Scientist: An arginine on one helix of the target meets both CDR1 and CDR3 of the starting nanobody. The target is a 2'-5' RNA ligase from Planococcaceae.

Its sequence is: MQVLVLRFDYKLSTKLEHDSKDLHLASRRGNETQMPPHISLFSFEKINPATLKEQVNKWIEQQKQLDISFSSLGFFKQNGTFFVAPVVTKELETFHRELFSLISHLHTNEISPYLPGKWVPHSSLINKVPLTAWGPLFQRASLAFEPQSGKAVALECWSIVNGHAQTEWTYFLK

The starting nanobody, numbered sequentially along its chain, is: QVQLVESGGGLVQVGGSLRLSCVVSGSISSTSAMGWYRQAPGKRREMVADIVARGFTNYAGSVKGRFTISRDNAKKTSYLQMNNVKPEDTGVYYCRLIDDGIYWGQGTQVTVSS

Structure prediction before any mutation:
């Protein structure tokens, strides 16, 4: 599986890593390897990362860094996911729509949660939280939550292998 | 309701030219993306060209150098200029809009005759 992701500046990434680690420790999952903090833009069942790179390379050179303001804590109950949600700025929405336009012909599933109009931008803090741990853990997350701001500084392509992200390429935003 | 209306399809001789137009009715955002796809008989719909509101374009390799996509944001219209057409270009051409969702036109037939 390949994923296109936004990566944050060092300060914001470090804060989100700390918040994620705190939840993993509190749930006795401190030994799990964490994916770096990110917002997922698209996923592909299988695609050559070089093909994606060729589709975006000229477009990405014109893209500025995006202001990211994590203003709320949320969850996806179906997946047991706790996340921070960014303010959906016009710039973030435009970035996603333009990227989709460039790559959608490359075997994008129309029922994907990343489709324009269906996409819920988020940065996961912890996944697969069982119902038995839900109440206390979400209470901890909500009490610890502070609004956080920074920049999305890079577009990356990842391959997901056994639940771990392998970075295939990185493009830094201006 | 957003609706897409294609026009300009028809019969064209090999090596000839044809211009397709797609007019969007309804409200669209200033950040919308527009594109053209085509479907030959018995084949999957394939991308031909895309253009974003800021004018950045992308083309399928099979049409690069022969086709040009453009847009008029004031008229909410995209254009596909098809030059030096080949028999392989025969098919139904669909306009696509990416805005608050994905919208498709009903298609316009292009037939390249020898």
């Amino acid at each position: 599986m390949q994923v296109l992701v936004l990566r944050f500046d060092y300060k914001l990434s470090t804060k989100l890593e700390h918040d994620s680690k705190d939840l993993h420790l509190a749930s006795r999952r401190g030994n799990e390897t964490q994916m770096p903090p990110h917002i997922s833009l698209f996923s592909f069942e299988k695609i050559n990362p070089a093909t994606l790179k060729e589709q975006v390379n000229k477009w990405i050179e014109q893209q500025k860094q995006l202001d990211i303001s994590f203003s709320s804590l949320g969850f996806f109950k179906q997946n047991g996911t706790f996340f921070v949600a960014p303010v959906v700025t016009k710039e973030l929405e435009t970035f996603h729509r333009e990227l989709f336009s460039l790559i959608s012909h490359l075997h994008t599933n129309e029922i994907s949660p990343y489709l324009p109009g269906k996409w819920v931008p988020h940065s996961s803090l912890i996944n697969k939280v069982p119902l038995t741990a839900w109440g206390p853990l979400f209470q901890r997350a909500s009490l610890a939550f502070e609004p956080q701001s920074g920049k999305a500084v890079a577009l990356e392509c990842w391959s997901i292998v056994n639940g771990h992200a392998q970075t295939e390429w990185t493009y830094f935003l201006k | 309701q957003v609706q897409l209306v294609e026009s300009g399809g028809g019969l064209v001789q090999v090596g000839g030219s044809l211009r397709l137009s797609c007019v969007v009715s309804g409200s669209i955002s200033s950040t919308s993306a527009m594109g053209w796809y085509r479907q030959a008989p018995g084949k999957r719909r394939e991308m031909v060209a895309d253009i974003v509101a800021r004018g950045f374009t992308n083309y399928a390799g099979s049409v690069k150098g022969r086709f040009t996509i453009s847009r008029d944001n004031a008229k909410k219209t995209s254009y596909l200029q098809m030059n030096n057409v080949k028999p392989e270009d025969t098919g139904v051409y669909y306009c696509r809009l990416i805005d608050d969702g994905i919208y498709w036109g009903q298609g316009t037939q292009v037939t390249v005759s020898s």

Colleague: That arginine is the target's R97. All structures and binding effects here are predictions, not experimental findings.

Scientist: Is the binder edit F56->Y deleterious to binding?

Colleague: No, it is predicted to be neutral, so F56 stays. This CDR2 ring rests against the target's K58, W59, Q62 and L102. Tyrosine keeps all but Q62, and its hydroxyl brings no evident benefit.

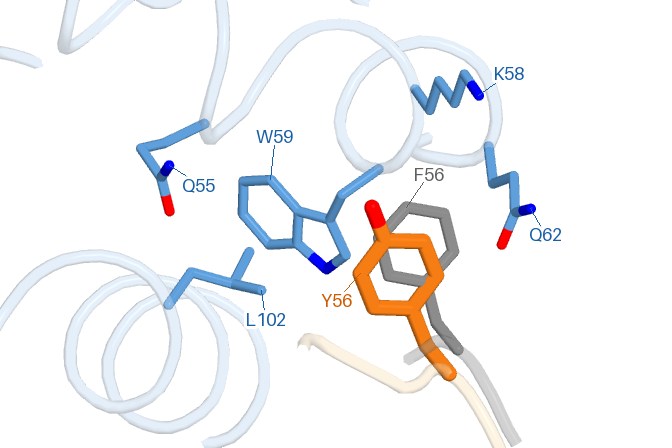
F56->Y near target Q55, K58, W59, Q62 and L102, with the old side chain gray, the new orange and the target's residues blue. Each close-up shows one of several predicted models, with close polar atoms joined by dashes; the text goes by what most predictions agree on, which may be fewer bonds.

Scientist: Will R54->L with F56->V let the binder engage the target more strongly?

Colleague: No, far less strongly in the prediction, which finds no reliable binding arrangement. The pair removes a salt bridge to target E98 and the ring beside target W59. Either loss could be responsible.

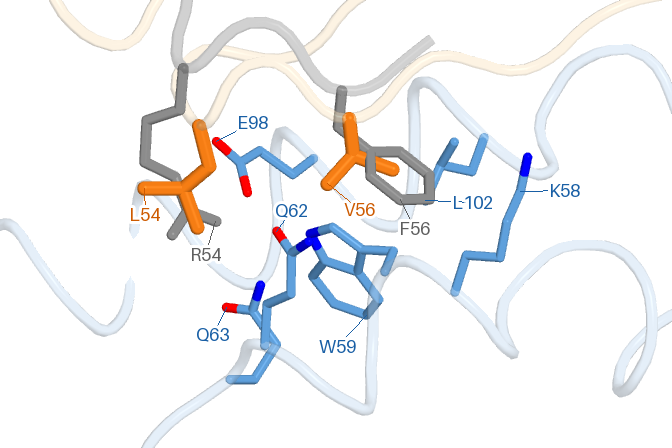
R54->L and F56->V near target K58, W59, Q62, Q63, E98 and L102.

Scientist: Where does R96->T land relative to the best design so far?

Colleague: Far below it, as modelled, and its placement is uncertain. R96 in CDR3 hydrogen-bonds to target S104, which threonine is probably too short to reach.

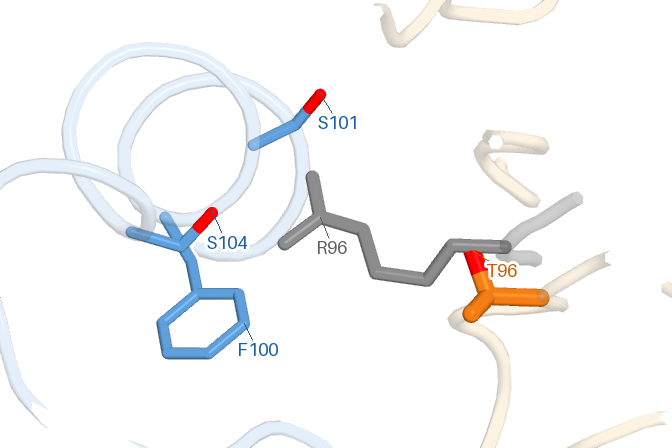
R96->T near target F100, S101 and S104.

Scientist: Is G101->R in CDR3 deleterious?

Colleague: No, the computed effect is neutral, and glycine stays. Both residues only graze target P116, so the long side chain finds no new partner.

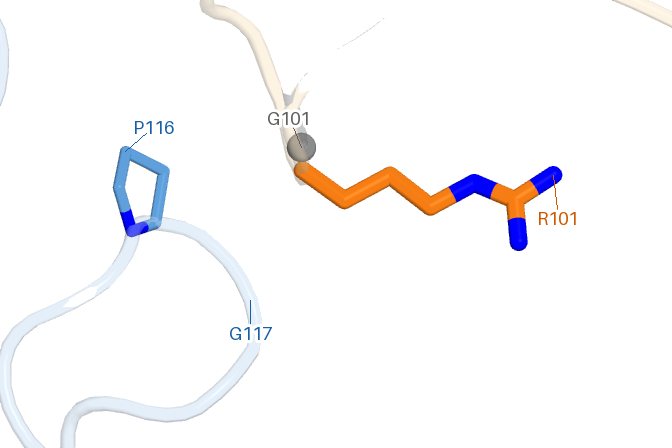
G101->R near target P116 and G117.

Scientist: Will V52->L in CDR2 strengthen binding?

Colleague: Yes, it is predicted to, and it is carried forward. Valine lies against target E98, while the longer leucine also reaches target L102, plausibly burying more nonpolar surface. Binder R54 gains a backbone hydrogen bond to target E98 and binder R96 bonds to target S101, though binder N58 loses its bond to target Q55.

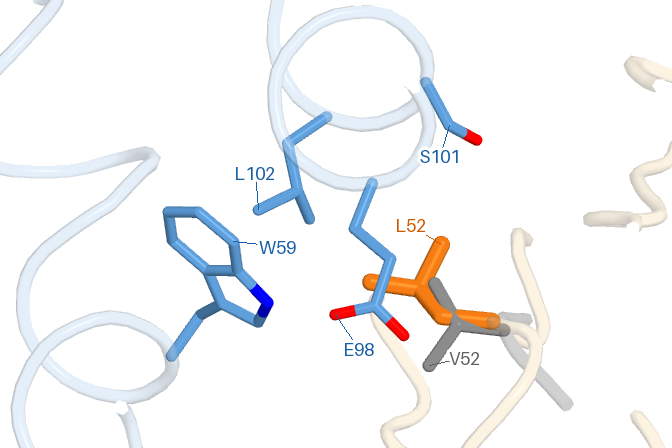
V52->L near target W59, E98, S101 and L102.

Scientist: Where does L52->N land?

Colleague: Far below the best design so far, with no dependable fit predicted. Asparagine is close to leucine in size but polar, which suggests that the contact with target E98 and L102 needs a hydrocarbon side chain.

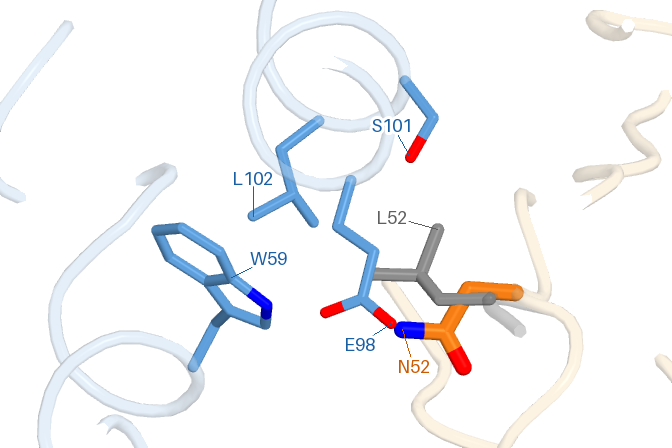
L52->N near target W59, E98, S101 and L102.

Scientist: Is I98->F deleterious?

Colleague: Yes, severely so in the prediction, which cannot place the binder reliably. I98 in CDR3 nestles among target R97, F100, S101 and P116. Phenylalanine is also hydrophobic, but its rigid ring may be too bulky there.

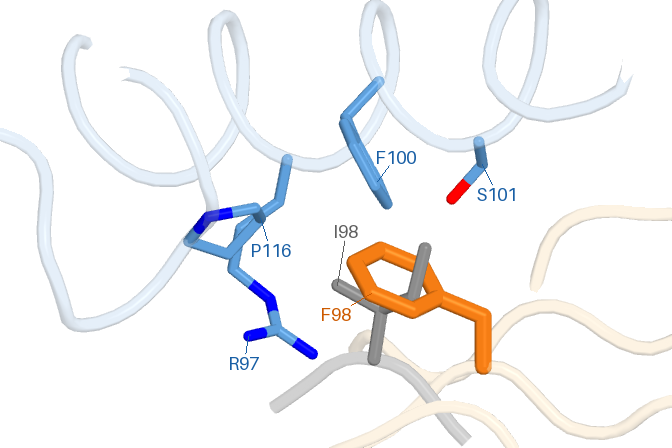
I98->F near target R97, F100, S101 and P116.

Scientist: Will S29->G let the binder engage more strongly?

Colleague: No, about as strongly, as modelled, so serine stays. Glycine gives up a CDR1 hydrogen bond to target R97, which therefore seems dispensable. Binder L52 also leaves target L102, and binder R54 loses its backbone bond to target E98.

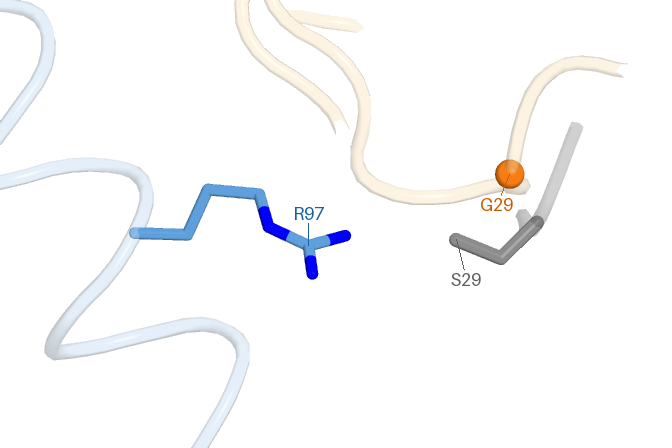
S29->G near target R97.

Scientist: Where does G101->P land?

Colleague: Below the best design so far, with an uncertain computed placement. Glycine hardly meets target P116, so lost contact explains little. Proline may restrict the CDR3 backbone unfavorably.

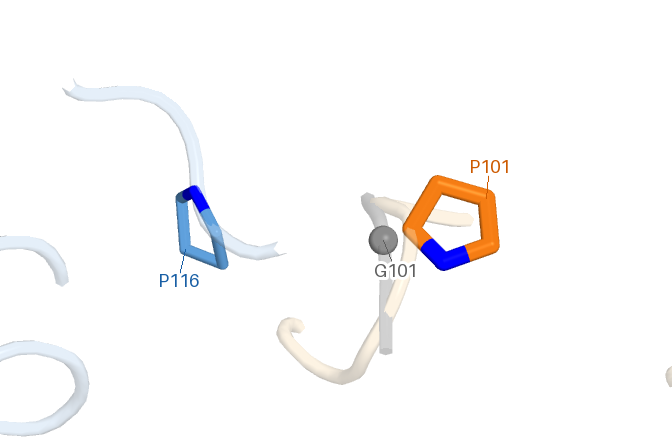
G101->P near target P116.

Scientist: Is D100->E in CDR3 deleterious?

Colleague: No, it is expected to be neutral, and it is not kept. Either acid only skims target R97, P116 and G117. Binder R54 loses its backbone bond to target E98, and binder I98 its contact with target R97, at no apparent cost.

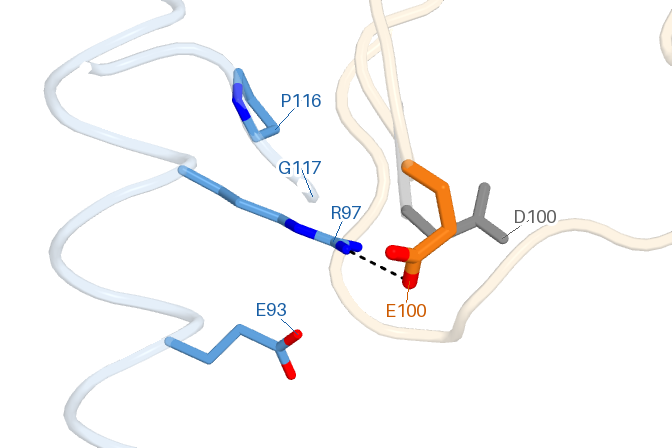
D100->E near target E93, R97, P116 and G117.

Scientist: Will reversing the charge with D100->K strengthen binding?

Colleague: No, predicted binding is about the same, so aspartate stays. Lysine's backbone bonds to that of target G117, and binder N58 regains its bond to target Q55. Meanwhile binder T31, L52 and R54 lose contacts with target K90, L102 and Q63, respectively. Charge seems to matter little here.

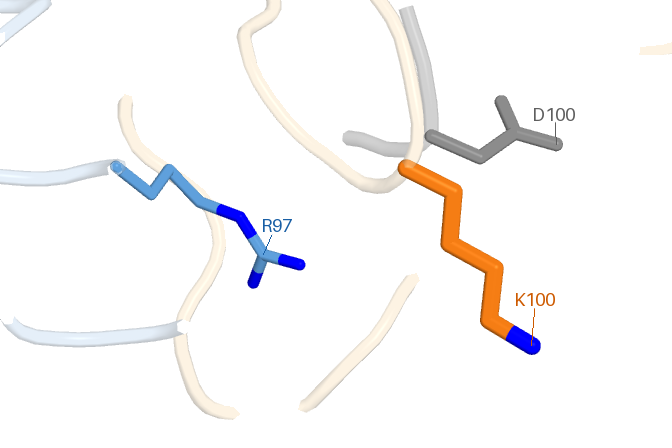
D100->K near target R97.

Scientist: Where does G101->D land?

Colleague: Above the best design so far in the prediction, and it is kept alongside L52. Aspartate just brushes target L115, where glycine brushed P116, and neighboring binder D100 gains a backbone-to-backbone bond with target G117. The loop may sit better, but the contacts give no clear explanation: those gained with V52->L disappear.

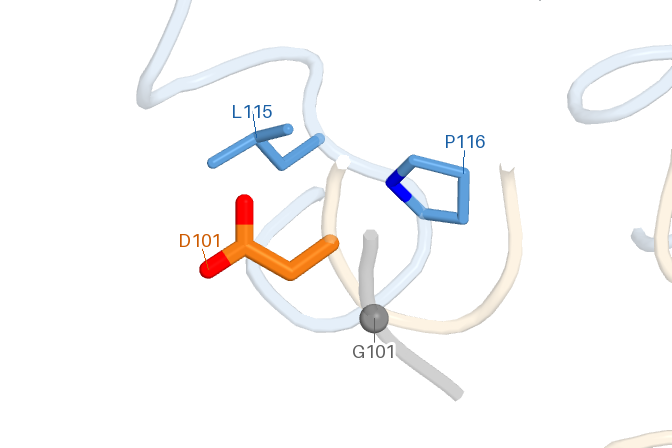
G101->D near target L115 and P116.

Scientist: Is N58->Q in CDR2 deleterious?

Colleague: No, it is predicted to be highly advantageous, and it is carried forward. Asparagine now scarcely reaches target Q55 and L102. Glutamine lies against L102 and hydrogen-bonds to its backbone, probably thanks to the extra methylene. The gain comes even though binder D99 loses its salt bridge with target R97.

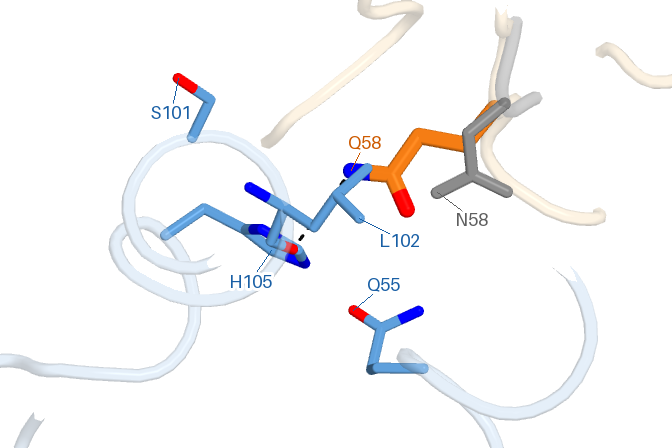
N58->Q near target Q55, S101, L102 and H105.

Scientist: Will Q58->H let the binder engage more strongly?

Colleague: No, far less strongly, as computed. Histidine loses the hydrogen bond and close fit at target L102, leaving glancing contact there and at Q55. Its ring presumably cannot place a donor where the flexible amide does.

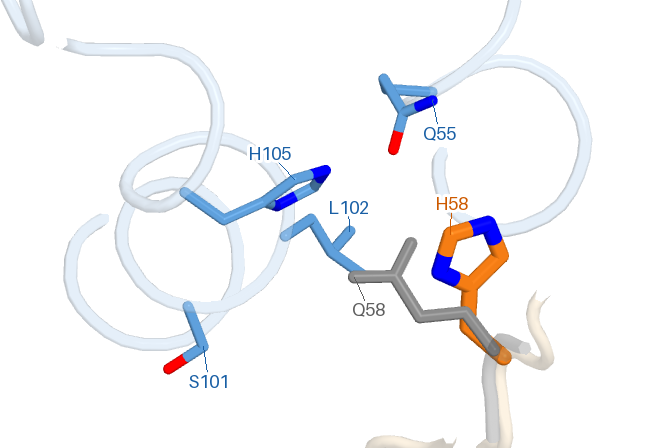
Q58->H near target Q55, S101, L102 and H105.

Scientist: Where does T31->V in CDR1 land?

Colleague: Far below the best design so far, as modelled. Threonine rests on target T94 and hydrogen-bonds to target R97. Valine, similar in shape, holds no lasting contact, which points to the hydroxyl. Binder S29 also loses its bond to R97, and binder D100's new salt bridge to R97 and contact with target G117 do not compensate.

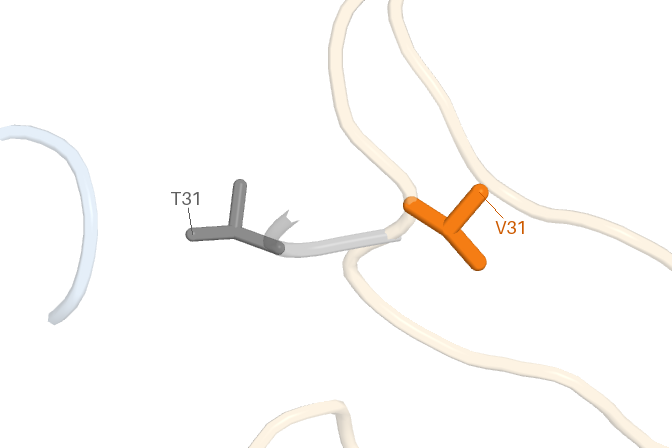
T31->V, with the old binder laid onto the new pose and no target residue close enough to draw.

Scientist: Is A33->G together with T57->A deleterious?

Colleague: No, the pair is predicted to be advantageous, and both are kept. Before and after, position 33 in CDR1 only grazes target S101, and position 57 in CDR2 has no stable contact. Binder L52 regains target L102, so smaller side chains may let the loops settle, but neither edit can be credited alone.

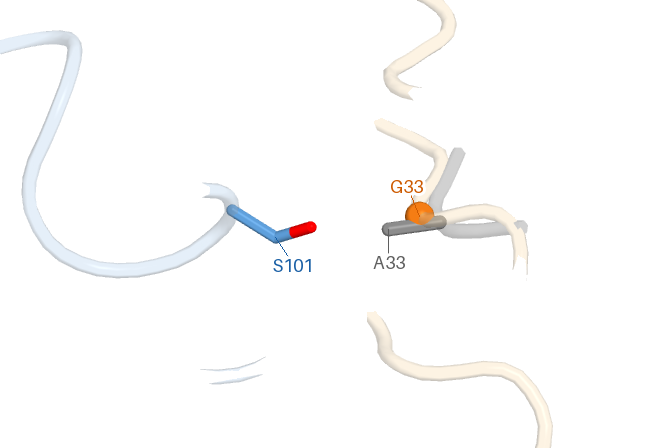
A33->G near target S101.

Scientist: Will R96->G strengthen binding?

Colleague: No, expected binding is far weaker. The hydrogen bond to target S104 goes, and binder S29 and L52 lose target R97 and L102, respectively, although binder D99 recovers its salt bridge to R97. As with threonine, arginine's reach seems to be missed.

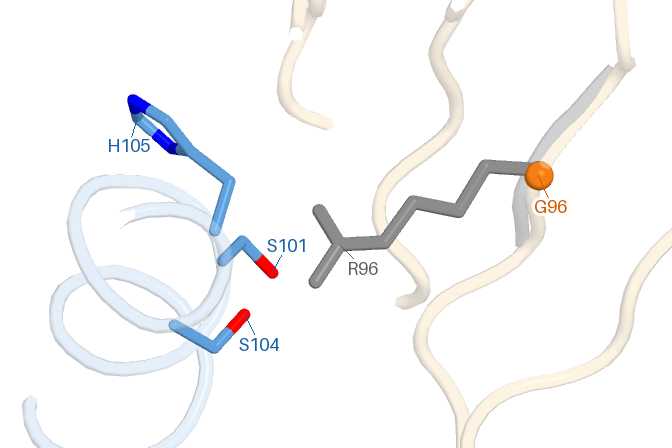
R96->G near target S101, S104 and H105.

Scientist: Which design is best overall?

Colleague: The one combining A33->G, V52->L, T57->A, N58->Q and G101->D. It is predicted to bind far better than the start, with a confidently modelled interface.

Its sequence is: QVQLVESGGGLVQVGGSLRLSCVVSGSISSTSGMGWYRQAPGKRREMVADILARGFAQYAGSVKGRFTISRDNAKKTSYLQMNNVKPEDTGVYYCRLIDDDIYWGQGTQVTVSS

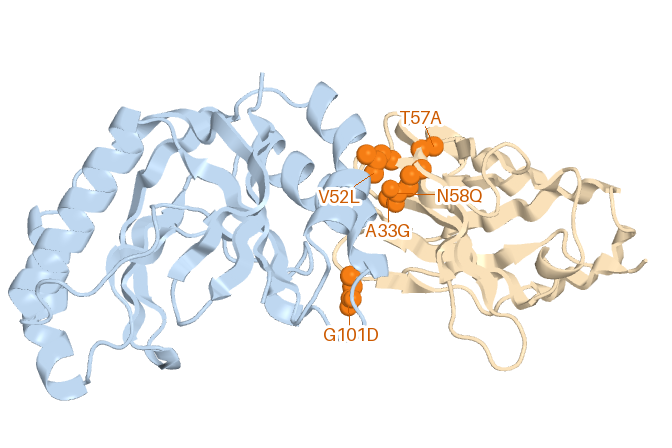
The final complex, with the target pale blue, the binder pale orange and the side chains that differ from the start as orange spheres.

Scientist: What does this target want from a binder?

Colleague: The predictions favor a CDR2 that gathers around target L102, with leucine at 52, an aromatic ring at 56 that also meets target W59, and glutamine at 58 to reach the target's backbone. Binder R54 pairs with target E98, though its own contribution is not isolated. They also favor threonine's hydroxyl at 31 for target R97, a long arginine at 96 for target S104, and a compact isoleucine at 98 against target F100 and S101.

Binder positions 29 and 100 look tolerant, 101 does best with aspartate, and the small residues at 33 and 57 are favored as a pair. The predictions argue against valine at 31, asparagine at 52, histidine at 58, short side chains at 96, phenylalanine at 98, proline at 101, and removing the charge at 54 together with the ring at 56.